# Recognition of a Hemerythrin Surface by an Antibody Fv

The target was a hemerythrin from an unclassified member of the Spirochaetota, and the binder was an antibody Fv made of heavy and light variable domains.

Target sequence: MEWESRLTIGVKQFDEHHKELIRIISELKESMHNGENHVYIKNLLFELVSYTKYHFTAEERMMEKHNYQLFKEHKLEHQKLTEQVELFLDKYSAGKSDLDDQIFEFLKKWLFEHILETDKKMGEYLRVRGVI

Starting design: VH: QVQLQESGPGLVKPSETLSLTCSVSGGFDRYQFWTWIRQPPGKGLEWVGYINLNGDANYNPSLKSRITISVAPSKNHFSLELTSMTAADTAVYYCARGQNYAGPTIDYWGQGTLVTVSS VL: DIVMTQSPVSLPVTPGEPASISCNSSQSLVRRFGRNLLDWYLQKPGQSPKLMIYLASNQNFGVPDRFSGSGSGTDFTLKISRVEAEDVGVYYCMQSYHQPPTFGPGTRVDIK

Backbone model:
Amino acid sequence: MEWESRLTIGVKQFDEHHKELIRIISELKESMHNGENHVYIKNLLFELVSYTKYHFTAEERMMEKHNYQLFKEHKLEHQKLTEQVELFLDKYSAGKSDLDDQIFEFLKKWLFEHILETDKKMGEYLRVRGVI
Amino acid sequence: QVQLQESGPGLVKPSETLSLTCSVSGGFDRYQFWTWIRQPPGKGLEWVGYINLNGDANYNPSLKSRITISVAPSKNHFSLELTSMTAADTAVYYCARGQNYAGPTIDYWGQGTLVTVSS
Amino acid sequence: DIVMTQSPVSLPVTPGEPASISCNSSQSLVRRFGRNLLDWYLQKPGQSPKLMIYLASNQNFGVPDRFSGSGSGTDFTLKISRVEAEDVGVYYCMQSYHQPPTFGPGTRVDIK
């Protein structure tokens, strides 16, 4: 899973966050396919959750600072996505040792759709207000 | 917003145990590293240790035999016990939050509390 | 322990001019997928340290665009494109690749 230029929303800090999320998901996929141990995979999932929350909080603060009209709807999407990733981590931490490719397709779809639809609207709003 | 505040004695006698508490506003997240860092006066920073809510603790090997870090999520506190204090342990002690960004990145720091070891 | 070094020890600067601080580690800090476990902190006079740059090059949220980080492996650089008076303080790098996390000795940035 690699960065694609179509994912650019035009807010530099958030574009860098999106690139980092892609790196974490790619490492998770490779590590699962290479048979890395349970502790290693669990730590990658913790990293994914932690970075996701950091990124969503940063977007929410910026949206709130600039009175973005779709802030509540966007934040609700963040909450749903975070809950889905946390449930996934909980299943893995509770002793389910395997993840399959369907989960990585979910994470890819989850991230790409959020960026291409929801974050792009936010990016356009923020750029007009001088956030680059 | 997470805010952290250290509390405990500012003066400790040699050979006694230091006990510090960090109050955390904004609650505890299970994915983060609740961390202690210290800075001797006029000197650099030294990582002391951390704990997460899963009970995974990691201590600086140079201090490991003297450290206990614990967490009380229901009280919004985590704490440091450091035994057998000497003058070399005089420092500003910071509690901090480590984010899990491939490794512990310290994103919030308390204001620090000076602990002096003197007879 | 991974030994961190920084240069220069002290860096007097003129407001509006660029500044550059080097950090060097005794071992490579690069993890798979090009992630370097190197962070930068600023401790302003009388204050606690604050996170500036994480994973070698990522600005922490709220950090001004004039701050940038670069480097890979064992050699890292923090740059300030145009120094302002509020940028005065001690800059520390920290590695978290190997336990225990270790800090560099600091670089003092001060106005001439």

The site was almost entirely helical. Target Phe46, Val49 and Leu89 formed a nonpolar patch bordered by Lys53, Glu86 and Asp90. Target Tyr51 and Tyr54 offered aromatic surface, while Glu20, Glu27, Glu30, Glu36 and Glu47 made up an acidic region.

Residues are numbered sequentially along each chain, not by an antibody convention. All structures and binding outcomes described here were predicted by computation, and none was measured. Each mutant was made from and compared with the reference, meaning the best design up to that point.

## 1. Heavy Y108F

Heavy Tyr108, in CDR-H3, formed a hydrogen bond with target Arg61. Replacing it with phenylalanine was computed to be neutral, and the starting design remained the reference. Without the hydroxyl, the ring made no lasting contact with the target, suggesting that the bond contributed little.

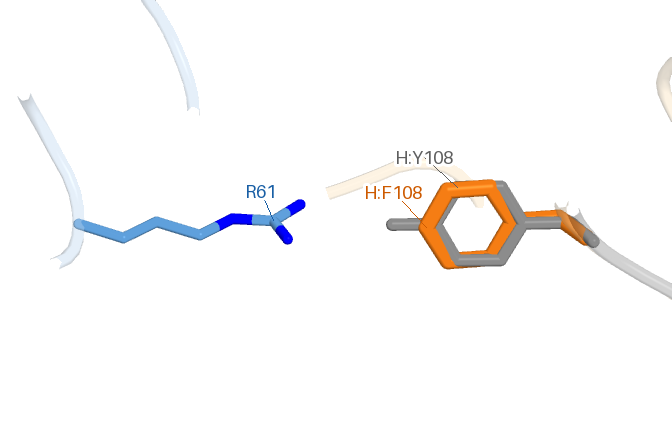
Heavy Y108F beside target Arg61, with the old side chain gray, the new one orange and the target residue blue. Each close-up shows one of several predicted models, with close polar atoms joined by dashes; only those that persist from model to model count as bonds in the text.

## 2. Light N60H

In CDR-L2, light Asn60 was hydrogen-bonded to target Tyr54. The histidine mutant outperformed the reference in silico and took its place. Histidine kept the bond and also packed against the tyrosine, while neighboring light Phe61 gained contact with that ring and left target Gln13 and Met62. Fuller enclosure of target Tyr54 may have helped, at least in this background.

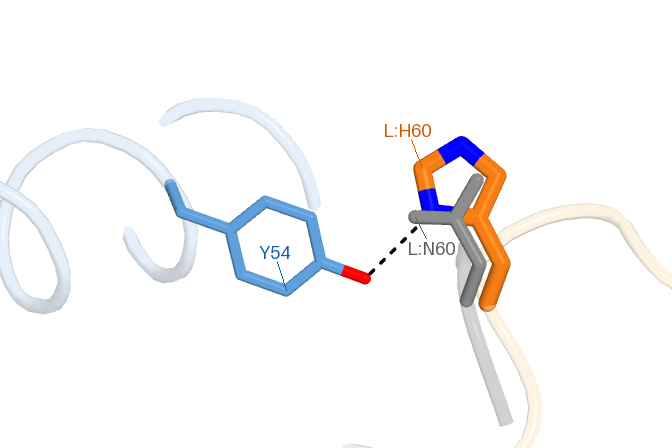
Light N60H beside target Tyr54.

## 3. Heavy N100D + light R32T

Heavy Asn100 shared a backbone hydrogen bond with target Ser50, and light Arg32 formed a salt bridge with target Glu27. The double mutant was far inferior by the score and was discarded. It could not be placed reliably on the target, so its contacts were unknown. Both mutations made the binder more negative, a plausible liability against an acidic surface, but their effects could not be separated.

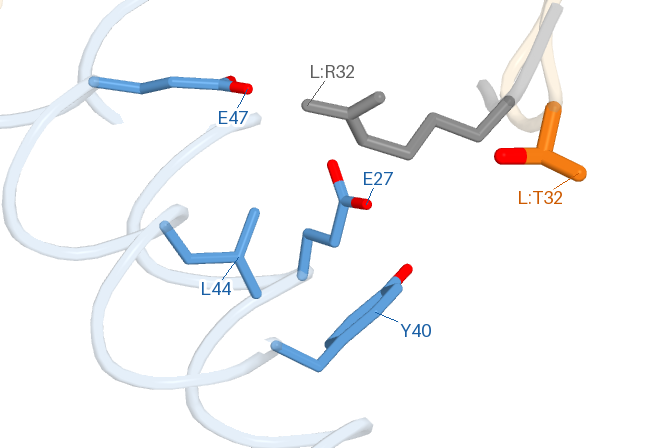
Light R32T, with the mutant laid onto the reference pose, near target Glu27, Tyr40, Leu44 and Glu47.

## 4. Heavy Y101E

The ring of heavy Tyr101, in CDR-H3, rested against target Tyr51. Glutamate here was computed to be strongly unfavorable and was not kept. It only grazed target Asn43. Despite some new contacts elsewhere, heavy Tyr31 lost its packing with target Lys53 and its hydrogen bond to Glu86, and light Arg32 lost its bridge to target Glu27. A carboxylate was probably ill suited to a position near an aromatic ring and target Glu47.

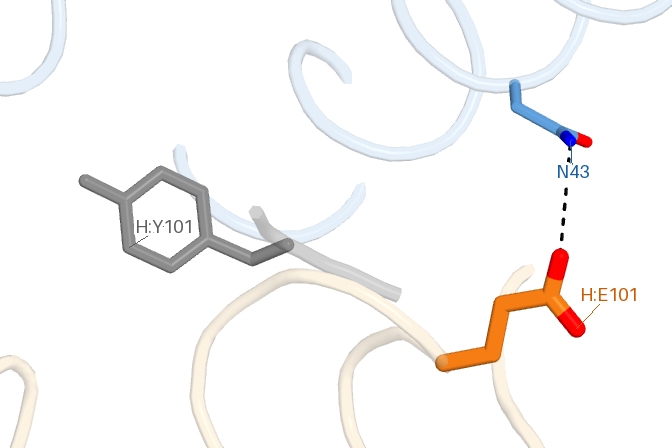
Heavy Y101E near target Asn43, with the reference binder laid onto the mutant's pose.

## 5. Heavy Y31F + heavy Y101F

Heavy Tyr31, in CDR-H1, lay against target Phe46, Val49, Lys53, Glu86 and Leu89 and hydrogen-bonded to Glu86, while heavy Tyr101 touched target Tyr51. The mutant lacking both hydroxyls was superior by the score and became the reference.

Heavy Phe31 retained the packing and extended it to target Ser50, and heavy Phe101 reached target Tyr54 as well as Tyr51. Target Glu86 lost its hydrogen bond but gained a salt bridge with heavy Arg30. Broader nonpolar contact and the new ion pair could explain the gain, though neither mutation could be credited alone.

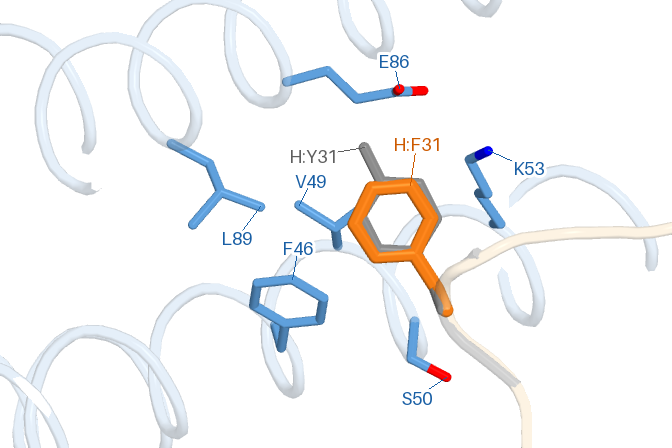
Heavy Y31F among target Phe46, Val49, Ser50, Lys53, Glu86 and Leu89.

## 6. Heavy F101V + light F33M

Heavy Phe101 spanned target Tyr51 and Tyr54, and light Phe33, in CDR-L1, covered target Ser26, Glu27 and Glu30. This pair of mutations underperformed in silico, so the reference stood. Valine kept only target Tyr51 and methionine only target Glu27, although heavy Gln99 now touched target Tyr54. Thinner packing in two places at once was a possible cause, without either ring being shown to be essential.

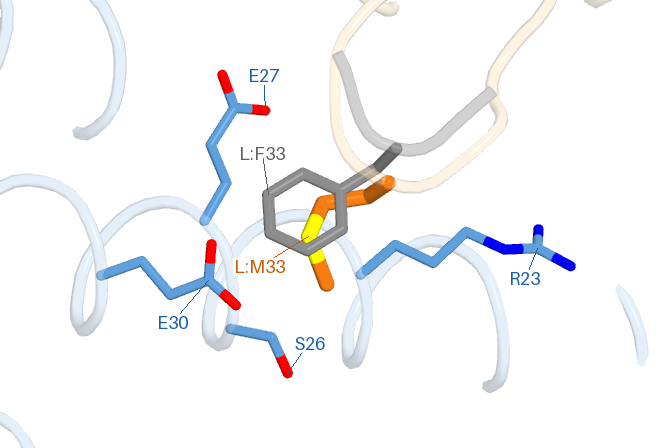
Light F33M near target Arg23, Ser26, Glu27 and Glu30.

## 7. Heavy F31T + light R32W

Heavy Phe31 covered the nonpolar patch and its rim. Light Arg32 formed salt bridges with target Glu27 and Glu36 and hydrogen bonds with Ser31 and Tyr40. The combination was computed to be unfavorable and was dropped. Threonine reached only target Phe46, Val49 and Ser50, with heavy Arg30 now also lying against the patch. Tryptophan leaned on target Glu27 but replaced none of the polar bonds. Either the smaller heavy side chain or the lost charge could have been responsible.

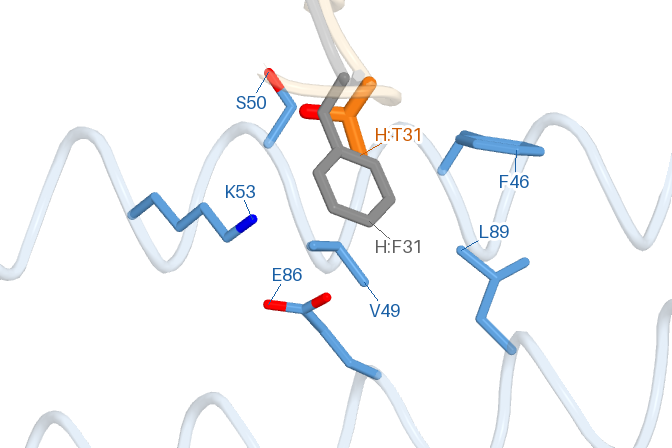
Heavy F31T among target Phe46, Val49, Ser50, Lys53, Glu86 and Leu89.

## 8. Heavy F31L

Heavy Phe31, in contact with target Phe46, Val49, Ser50, Lys53, Glu86 and Leu89, was next changed alone. Leucine was about equivalent by the score, and phenylalanine stayed. The new side chain touched only target Phe46 and Val49. Heavy Arg30 lost its bridge to target Glu86, and heavy Gln99 and Asn100 lost their bonds to target Ser50. Nonpolar cover of the patch's center apparently mattered more than these surrounding contacts.

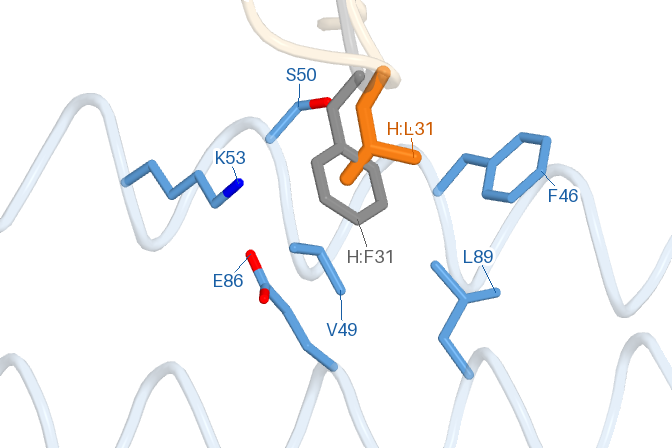
Heavy F31L among target Phe46, Val49, Ser50, Lys53, Glu86 and Leu89.

## 9. Heavy G98A

Heavy Gly98, near the base of CDR-H3, had no persistent contact with the target. Alanine made no appreciable difference in silico and was not adopted. It too stayed clear of the target, and the loop seemed able to accommodate the methyl group.

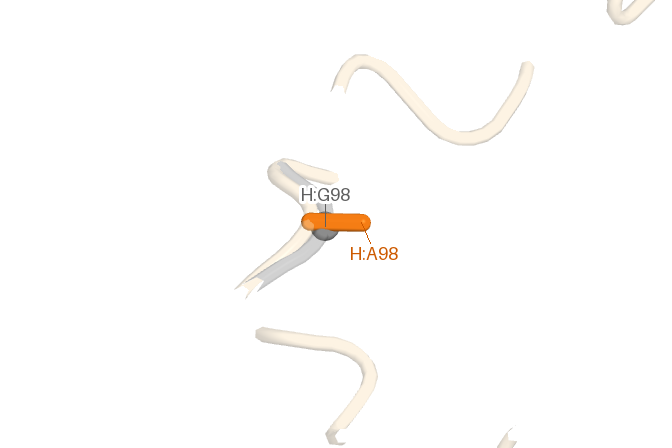
Heavy G98A, with no target residue close enough to be drawn.

## 10. Light Y54W

Light Tyr54, a framework residue, packed against target Tyr51 and Tyr54 and hydrogen-bonded to the former. Tryptophan was inferior by the score, and tyrosine was retained. The indole touched both rings and target Glu20, and its hydrogen bond went to target Tyr54 instead. The contacts did not clearly explain the decline, although the lost bond to target Tyr51 or the added bulk may have counted.

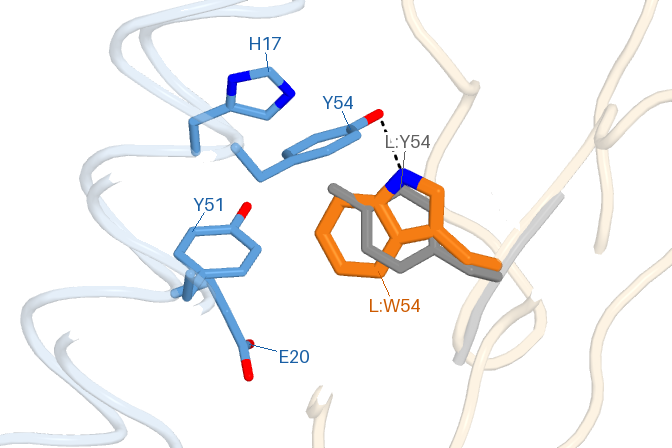
Light Y54W near target His17, Glu20, Tyr51 and Tyr54.

## 11. Heavy Q99L + heavy A102G

Within CDR-H3, heavy Gln99 hydrogen-bonded to target Ser50, and heavy Ala102 made a backbone hydrogen bond with target Glu47. Together the mutations were computed to be favorable, giving a new reference. Leucine settled against target Tyr54, glycine only brushed target Glu47, and light Gln59 gained a backbone hydrogen bond with target Gln13. Nonpolar packing or a more pliable loop may have outweighed the lost bonds, but neither mutation was tested alone.

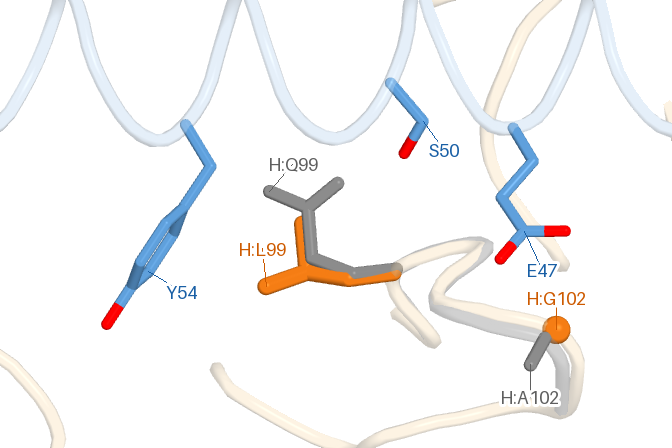
Heavy Q99L + heavy A102G near target Glu47, Ser50 and Tyr54.

## 12. Light F33L

Light Phe33 lay across target Ser26, Glu27 and Glu30. The leucine mutant performed on a par with the reference in silico and was not carried forward. Leucine held target Ser26 and Glu27 but not Glu30, and light Arg35 gained packing with target Arg23. An aromatic ring therefore seemed dispensable here.

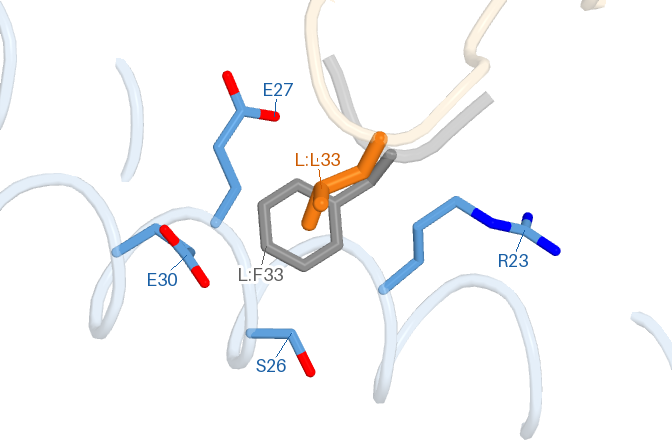
Light F33L near target Arg23, Ser26, Glu27 and Glu30.

## 13. Heavy F31K + light F61L

Heavy Phe31 occupied the nonpolar patch beside target Lys53. Light Phe61 touched target Tyr54, Ala58 and Arg61, with a backbone hydrogen bond to that tyrosine. The mutant underperformed in silico and was set aside.

Lysine still reached target Phe46, Val49 and Leu89 but brought its charge close to target Lys53, and heavy Arg30 lost its bridge to target Glu86. Light Leu61 gave up only target Arg61. Charge repulsion was a reasonable explanation, though the light mutation may have contributed.

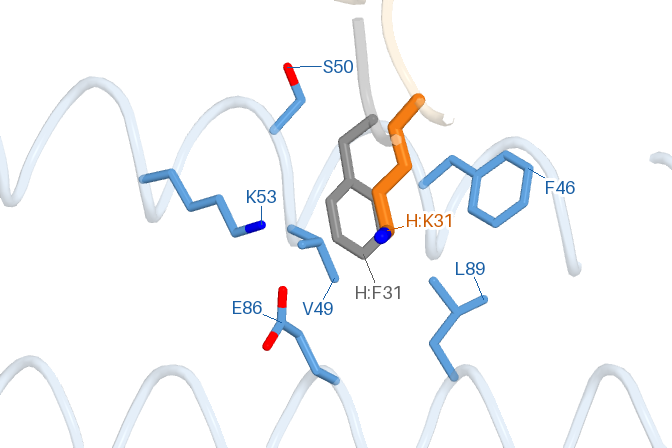
Heavy F31K among target Phe46, Val49, Ser50, Lys53, Glu86 and Leu89.

## 14. Heavy Y108F

Heavy Tyr108 still hydrogen-bonded to target Arg61 when this mutation recurred in the newer background. It was again computed to be neutral, leaving the reference unchanged. Phenylalanine found no stable partner, and heavy Asn100 lost its packing with target Glu47. The result supported a minor role for the hydroxyl.

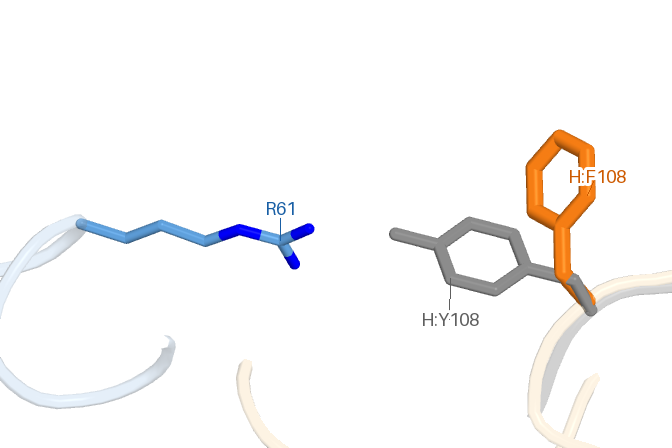
Heavy Y108F beside target Arg61.

## 15. Heavy N100F

Heavy Asn100 rested on target Glu47 and shared a backbone hydrogen bond with Ser50. By the score, phenylalanine was comparable, and it was not retained. It preserved both interactions and added target Phe46. Among other shifts, heavy Phe33 also reached target Phe46, while heavy Phe31 lost packing with target Ser50 and light Phe61 with target Tyr54. Gains and losses may have canceled.

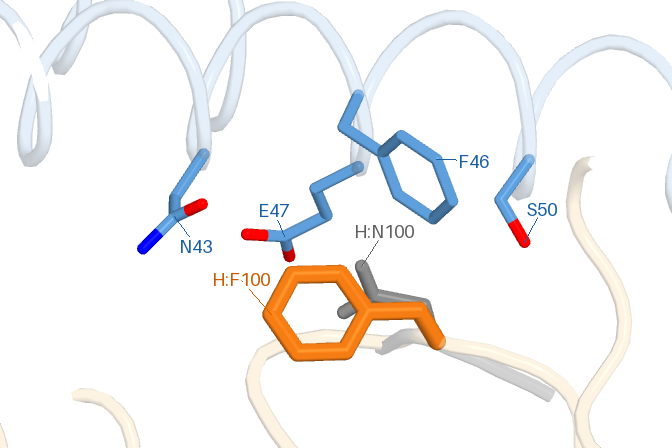
Heavy N100F near target Asn43, Phe46, Glu47 and Ser50.

## 16. Heavy L99M + heavy F101T

Heavy Leu99 touched target Tyr54, and heavy Phe101 touched target Tyr51 and Tyr54. No clear change emerged in silico, so the reference was kept. Methionine maintained the contact with target Tyr54, whereas threonine only skimmed target Glu47 and Tyr51. Heavy Phe31 gained a backbone hydrogen bond with target Ser50. The ring at heavy position 101 thus appeared replaceable by a small uncharged group, at least alongside methionine.

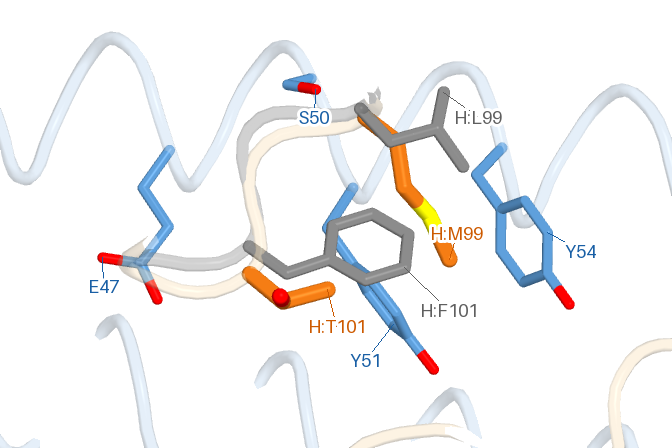
Heavy L99M + heavy F101T near target Glu47, Ser50, Tyr51 and Tyr54.

## 17. Light H60N

Light His60 packed against and hydrogen-bonded to target Tyr54, and made a backbone hydrogen bond with target Gln13. Restoring asparagine was computed to be neutral, and histidine remained. Asparagine kept only the bond to target Tyr54, and light Phe61 lost its packing on that ring. Histidine's earlier advantage seemed to depend on context, perhaps because heavy Leu99 and Phe101 now also covered the tyrosine.

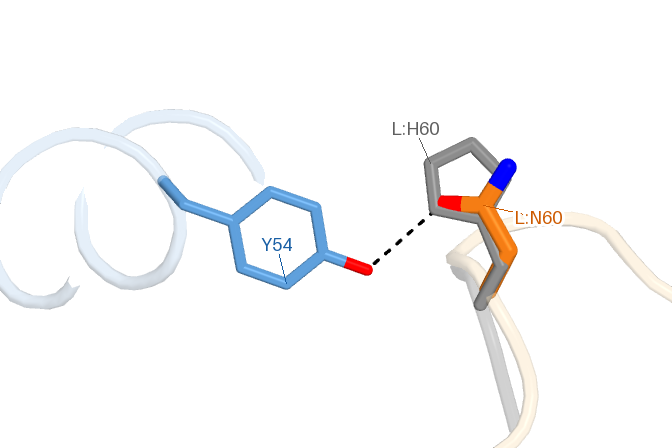
Light H60N beside target Tyr54.

## The final design

The best design was mutant 11, which carried heavy Y31F + Q99L + Y101F + A102G and light N60H. It was far superior to the starting design by the score, and its interface was predicted with confidence.

Final sequence: VH: QVQLQESGPGLVKPSETLSLTCSVSGGFDRFQFWTWIRQPPGKGLEWVGYINLNGDANYNPSLKSRITISVAPSKNHFSLELTSMTAADTAVYYCARGLNFGGPTIDYWGQGTLVTVSS VL: DIVMTQSPVSLPVTPGEPASISCNSSQSLVRRFGRNLLDWYLQKPGQSPKLMIYLASNQHFGVPDRFSGSGSGTDFTLKISRVEAEDVGVYYCMQSYHQPPTFGPGTRVDIK

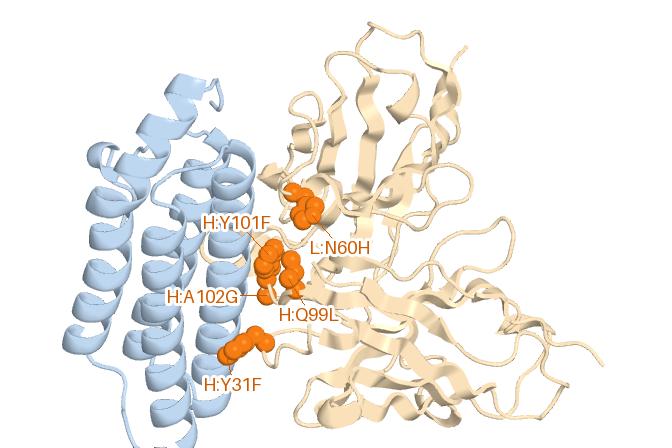
The final complex, with the target pale blue, the binder pale orange and the side chains that differ from the start as orange spheres.

## What the target wants from a binder

The predictions favored a sizable nonpolar residue at heavy position 31, over target Phe46 and Val49. Phenylalanine and leucine served about equally, whereas threonine and lysine appeared only in unfavorable double mutants. At the rim, heavy Asp29 paired with target Lys53, and heavy Arg30 with target Glu86 and Asp90.

Around target Tyr51 and Tyr54, they favored uncharged packing from both chains: heavy Leu99 and Phe101 with light Tyr54, His60 and Phe61. This cover tolerated some thinning, but tryptophan at light position 54 was disfavored, and glutamate at heavy position 101 strongly so.

The acidic region was met by light Arg31, Arg32 and Arg35. Both mutants that removed light Arg32 underperformed, although each carried a second mutation. By contrast, the hydroxyl of heavy Tyr108 and the ring of light Phe33 seemed to add little to predicted binding. Overall, the predictions favored keeping the arginines and the nonpolar cover, while avoiding acidic residues at heavy positions 100 and 101 and positive charge at heavy position 31.